Changing a nanobody against ExbD

The target is the biopolymer transporter ExbD from Chloroflexota, possibly a single domain of it: MMSNNPDDFRIQSFDTPKLYELRVDGRLGRESASWFEDMTLTVDESTSPVQTVIQGHIRDEAALYGLISRIRDLGLTLLSVNRVEKEEDS

The starting nanobody, numbered sequentially rather than by an antibody scheme, is: QVQLQESGGGLVQAGGSLRLSCAASGYTSSIVLMGWYRQAPGKEREFVAAIARGGRTKYADSVKGRFTISRDNAKNTVYLQMNSLKPEDTAVYYCAAETSGYEALEYWGQGTQVTVSS

Predicted complex (target, then binder):
């Protein structure tokens, strides 16, 4: 039924989880990292200074802002928020 | 450098309460997380509770509803209010602090003994 609907041009809502990548400055300690156990954390050493990459599926907009708030509450410096998947035109 | 000093441990009867304190000194501006771990004889050290710079808290399941962690930012001091204490809570309680940045460092206090008698 897709493509035959004149509403096909609407921006897809947060009705399915989307893959996001968040980058913070520096490294997280063991306990801080455990606050993101629902996510995949890696250290990107190709940047100077190093960054921690937090990646995972986020089910809705409230969960995204909740994750950003968690980063802020730990005093981490948020560098970027990106949706890993390309926009729907692909 | 960060130094942590615990206080408030002791002997208490089951069902009783204690309040632990941990004062941080030195270069405390980089601390993003403070908390408590405990170690009973013959067991591994386990997480109890933590509080972030922004006030968000986390608790081990075994202490939820009985223990409350709080922070006085002006004094760089974290408190653990322990209510409804059980003999299973008997342990040495350690304060810990984590920094963030280029290096993420952990600092530990020397520990304070909590003994809960039945």
């Amino acid at each position: 039924m897709m493509s035959n609907n004149p509403d096909d041009f609407r921006i897809q809502s947060f009705d399915t989880p989307k893959l996001y990548e968040l980058r913070v400055d520096g490294r997280l300690g063991r306990e801080s990292a455990s606050w993101f156990e629902d996510m995949t954390l890696t250290v990107d050493e190709s940047t100077s200074p190093v960054q921690t990459v937090i990646q995972g599926h986020i089910r809705d907009e409230a969960a995204l802002y909740g994750l950003i708030s968690r980063i802020r509450d730990l005093g981490l410096t948020l560098l970027s928020v990106n949706r890993v998947e390309k926009e729907e035109d692909s | 450098q960060v130094q942590l000093q615990e206080s408030g441990g002791g002997l208490v009867q089951a069902g009783g309460s204690l309040r632990l304190s941990c004062a941080a000194s030195g270069y405390t501006s980089s601390i993003v997380l403070m908390g408590w771990y405990r170690q009973a004889p013959g067991k591994e050290r386990e997480f109890v509770a933590a509080i972030a710079r922004g006030g968000r808290t986390k608790y081990a399941d075994s202490v939820k509803g009985r223990f409350t962690i709080s922070r006085d930012n002006a004094k760089n001091t974290v408190y653990l209010q322990m209510n409804s204490l059980k003999p299973e809570d008997t342990a040495v309680y350690y304060c810990a602090a984590e920094t963030s940045g280029y290096e993420a460092l952990e600092y530990w206090g020397q520990g304070t003994q909590v003994t809960v008698s039945s």

Every structure and binding effect described here is a computed prediction, not a measurement.

What happens when the nanobody takes Val32Thr in CDR1, Ala52Leu in CDR2 and Thr99Ser in CDR3? The trio is predicted to strengthen binding and gives the new working design. Thr32 keeps valine's contact with target Leu74 and adds a hydrogen bond to target Ser32. The longer Leu52 reaches target Asp73 as well as Trp35 and Leu74, while Ser99 only grazes the surface. No single change can be credited.

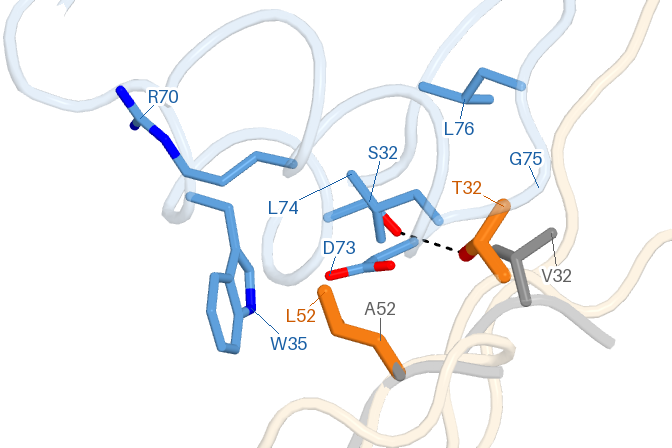
Ala52Leu and Val32Thr near target Ser32, Trp35, Asp73 and Leu74, with old side chains gray, new ones orange and target residues blue. Only one of the repeated predictions is pictured each time, with dashes for its possible hydrogen bonds; the description keeps to bonds found in a majority of the models.

What does Lys58Leu in CDR2 do? It is predicted to destabilize the complex greatly and is dropped. The lysine forms a salt bridge with target Glu31, hydrogen-bonds to Ser34 and lies against Trp35. With leucine, which can make neither polar interaction, the nanobody cannot be placed reliably.

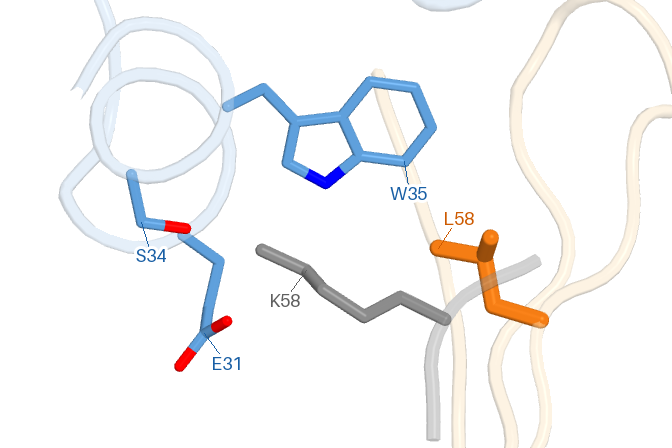
Lys58Leu beside target Glu31, Ser34 and Trp35.

How does a design fare with Thr32Val, Arg56Asn in CDR2 and Glu98Asp in CDR3? Predicted binding weakens, so the working design stands. Val32 loses the hydrogen bond to target Ser32, and Asn56 loses the salt bridge to target Asp73. Asp98 keeps glutamate's charge but not its hydrogen bonds to the target backbone from Arg30 to Ser32, perhaps for lack of reach. The whole nanobody shifts too.

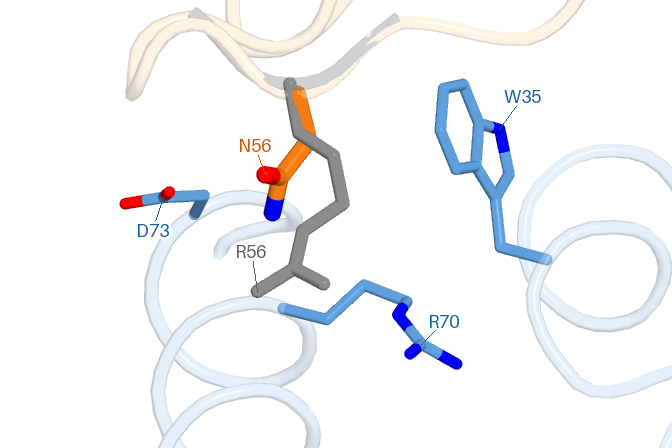
Arg56Asn near target Trp35, Arg70 and Asp73, with the old binder laid onto the new pose.

What about Gly54Phe in CDR2? This change is predicted to stabilize the complex and is carried forward. The backbone hydrogen bond to target Asp73 survives, and the new ring rests against target Arg72, Asp73 and Gly75. The gain probably comes from covering surface that glycine leaves bare.

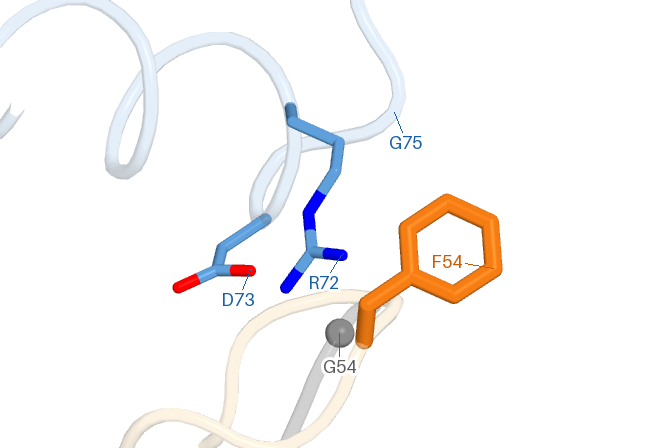
Gly54Phe with target Arg72, Asp73 and Gly75.

Where does Leu33Ser in CDR1 lead? To much weaker predicted binding, and leucine stays. Leu33 fits against target Glu31, Ser32 and Leu74, whereas serine merely brushes Trp35. Binder Arg53 and Phe54 also lose their backbone hydrogen bonds to target Asp73, suggesting that leucine's bulk helps seat the neighboring loop.

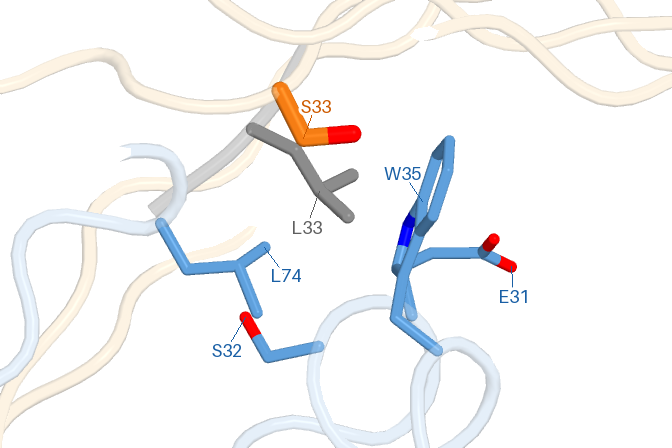
Leu33Ser among target Glu31, Ser32, Trp35 and Leu74.

What follows from pairing Leu52Ile with Ser100Gln in CDR3? The pair is predicted to weaken binding sharply and is set aside. Ile52 touches the same target residues as leucine, and Gln100 gains a hydrogen bond to the backbone of target Asp25 and contact with Leu76. Some packing disappears elsewhere, including binder Phe54 against target Gly75, but the contacts do not explain so large a loss.

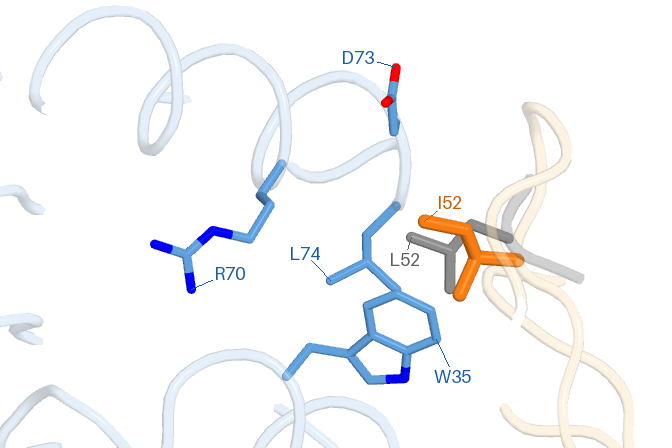
Leu52Ile beside target Trp35, Arg70, Asp73 and Leu74.

And if Thr32Val and Phe54Ser come with Gly101Ser in CDR3? The modelled complex is far less stable, and none is kept. Valine again cannot hydrogen-bond to target Ser32. Ser54 touches only target Asp73 and lacks the backbone bond to it, while Ser101 loses glycine's backbone bond to target Arg27. All three loops give something up, so the cost may be shared.

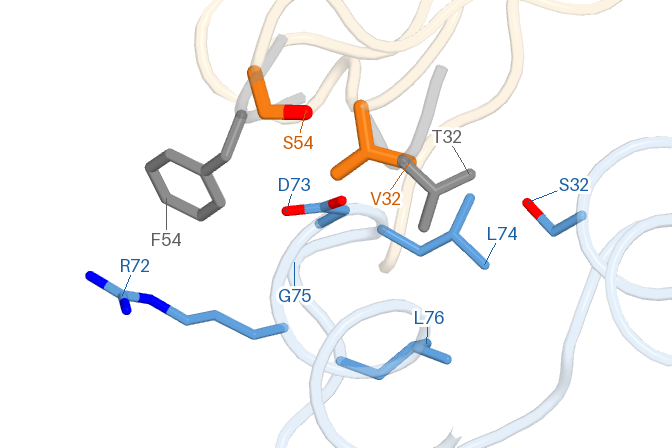
Thr32Val and Phe54Ser near target Ser32, Arg72, Asp73 and Leu74.

How do Lys58Arg and Gly101Ala compare with the working design? Predicted binding is about the same, and they are not adopted. Lys58 by now only leans on target Trp35; arginine does so too and restores the bonds to target Glu31 and Ser34. Ala101 loses the backbone bond to target Arg27, but binder Ser100 picks one up. Gains and losses may cancel.

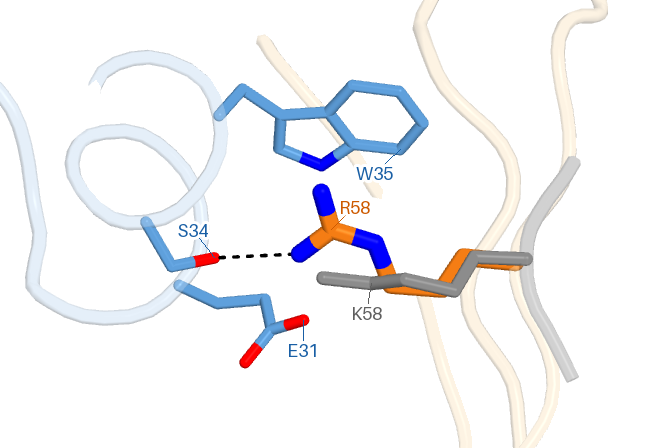
Lys58Arg with target Glu31, Ser34 and Trp35.

What is the effect of Ser100Asn alone? It is predicted to destabilize the complex severely, so serine remains. Serine hardly meets the target, whereas asparagine hydrogen-bonds to target Ser32 and the backbones of Gly29 and Leu74. Meanwhile, binder Thr32 loses its bond to target Ser32, and binder Phe54 its backbone bond to target Asp73. The new hydrogen bonds may come at the expense of better ones.

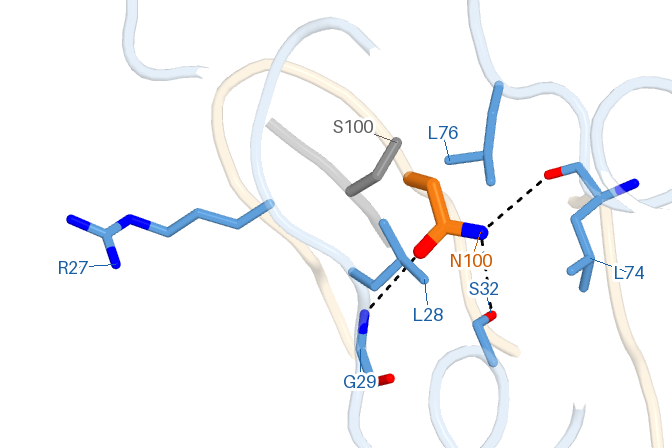
Ser100Asn among target Gly29, Ser32, Leu74 and Leu76.

What comes of Met34Thr in CDR1 with Glu106Leu in CDR3? Together they are predicted to strengthen binding, and both join the working design. Neither residue at position 34 holds a lasting contact with the target, and Leu106 only skims target Glu31. Removing a negative charge near that glutamate might help, but the contacts offer no clear explanation.

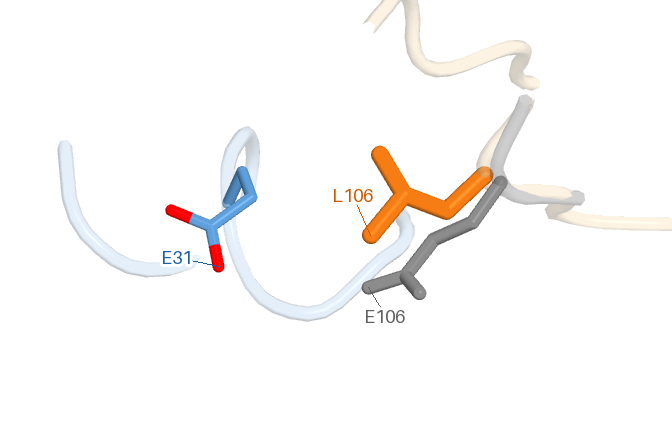
Glu106Leu near target Glu31.

How does the complex respond to Thr57Ser in CDR2? Its predicted stability is essentially unchanged, and threonine is retained. Both side chains make only glancing contact with target Trp35, so threonine's extra methyl group seems to matter little.

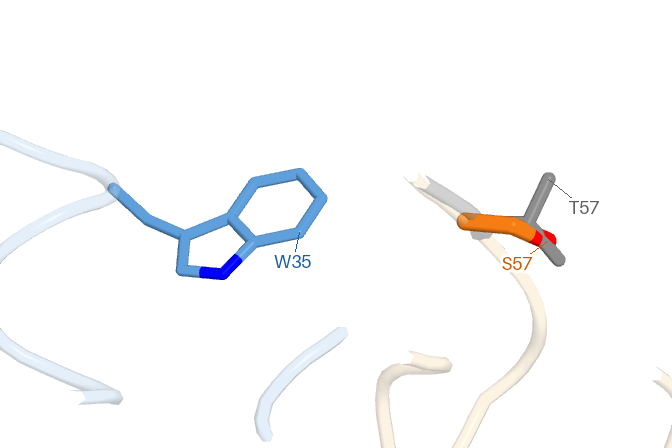
Thr57Ser beside target Trp35.

What if Leu52Phe and Phe54Met are combined with Ala104Val in CDR3? Binding is predicted to weaken greatly, and the design is discarded. Phe52 keeps leucine's partners, Met54 loses target Gly75, and Val104 adds target Gly29. Binder Arg56 leaves target Trp35, and binder Tyr102 loses its backbone hydrogen bond to target Arg27. Extra bulk at 52 or 104 may disturb these neighbors, though neither change is isolated.

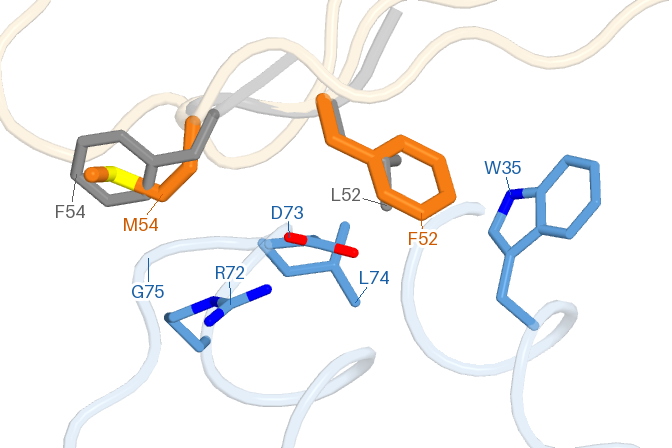
Phe54Met and Leu52Phe with target Trp35 and Arg72 through Gly75.

What does Glu98Tyr bring? A large predicted loss of stability, so glutamate stays. Glu98 hydrogen-bonds to the backbone of target Arg30, Glu31 and Ser32, and to the Ser32 side chain. These residues begin a helix, where exposed backbone NH groups suit a carboxylate. A bulky, neutral tyrosine presumably cannot fill that role, and no dependable bound arrangement emerges.

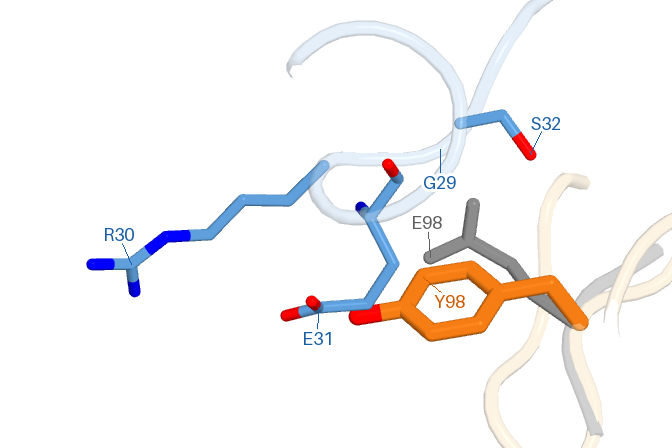
Glu98Tyr laid onto the earlier design's pose, beside target Gly29 through Ser32.

How do Leu33Asn, Lys58Tyr and Ser100Asn act together? They are predicted to destabilize the complex heavily and are left behind. They replace the leucine against target Glu31 and Ser32 and the lysine against target Trp35, and Ser100Asn is already costly alone. The nanobody's position is too uncertain for new contacts to be read.

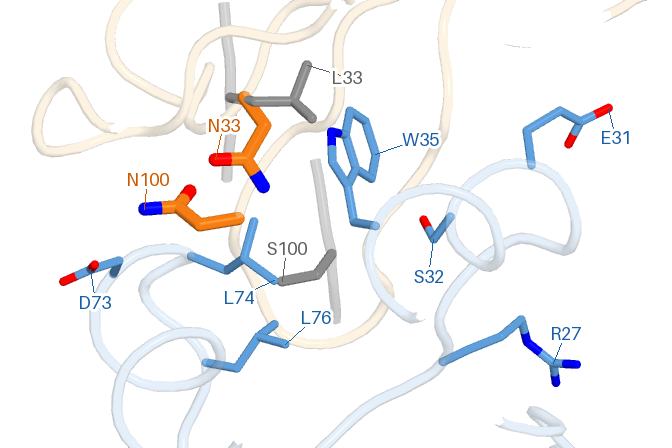
Leu33Asn and Ser100Asn near target Glu31, Ser32, Leu74 and Leu76.

What happens with Thr32Phe and Gly101Arg? Predicted binding falls steeply, leaving the working design as it is. Phe32 touches target Leu74 and Leu76 but cannot hydrogen-bond to target Ser32. Arg101 gives up the backbone bond to target Arg27, and binder Ala104 comes away from target Arg27 and Leu28. One or both side chains may be too large here.

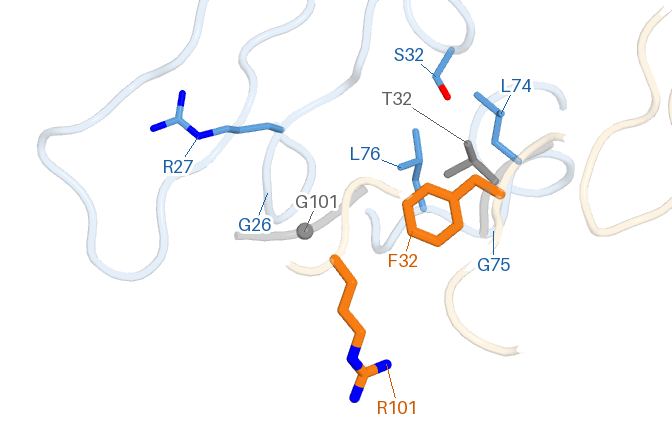
Thr32Phe and Gly101Arg with target Arg27, Ser32, Leu74 and Leu76.

And Leu33Asn by itself? It is predicted to weaken binding drastically and is not kept. Where leucine nestles against target Glu31 and Ser32, asparagine yields no trustworthy placement of the nanobody. Asparagine is close to leucine in size, so this result and the serine one suggest that the position needs nonpolar character.

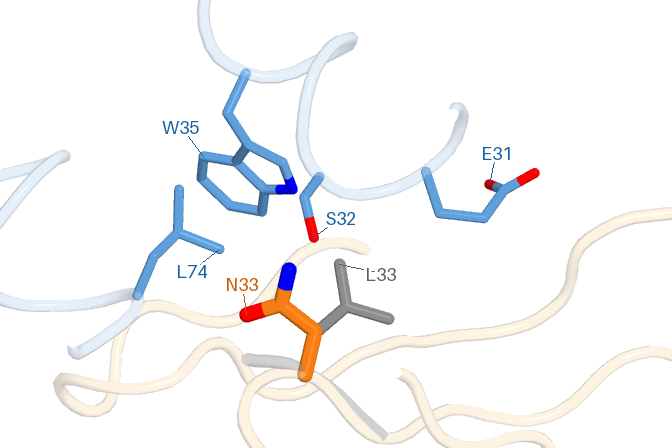
Leu33Asn laid onto the earlier design's pose, among target Glu31, Ser32, Trp35 and Leu74.

The best design overall carries Val32Thr, Met34Thr, Ala52Leu, Gly54Phe, Thr99Ser and Glu106Leu. It is predicted to bind far more strongly than the starting nanobody, with a confidently modelled interface.

Its sequence is: QVQLQESGGGLVQAGGSLRLSCAASGYTSSITLTGWYRQAPGKEREFVAAILRFGRTKYADSVKGRFTISRDNAKNTVYLQMNSLKPEDTAVYYCAAESSGYEALLYWGQGTQVTVSS

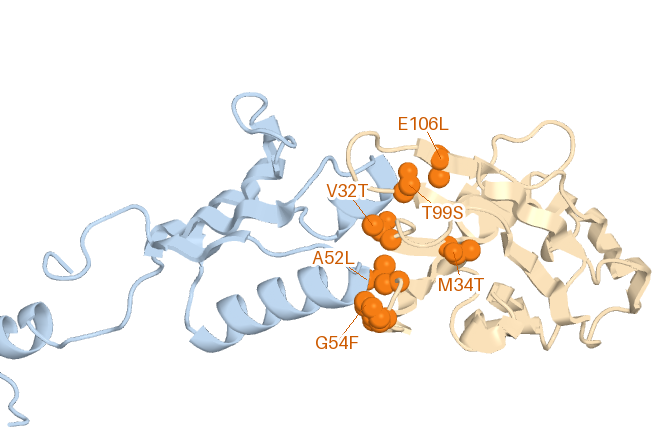
The final complex, with the target pale blue, the binder pale orange and side chains that differ from the start as orange spheres.

What, then, does this target want from a binder? The predictions favor Glu98 at the start of the target's Arg30 to Ser32 helical stretch, with nonpolar Leu33 alongside and hydrogen bonds from Thr32 and framework Tyr37. Around target Trp35, Asp73 and Leu74, they favor Leu52, an aromatic ring at 54, a salt bridge from Arg56 and backbone bonds from 53 and 54. Position 58 appears to need a long, positively charged side chain. Small residues at 100 and 101 suit the approach to target Arg27, and Thr34 and Leu106 are favored as a pair despite scant contact.

The predictions argue against polar replacements at 33, leucine at 58, tyrosine at 98 and asparagine at 100, and against adding contacts that displace the hydrogen bonds to target Ser32 and Asp73.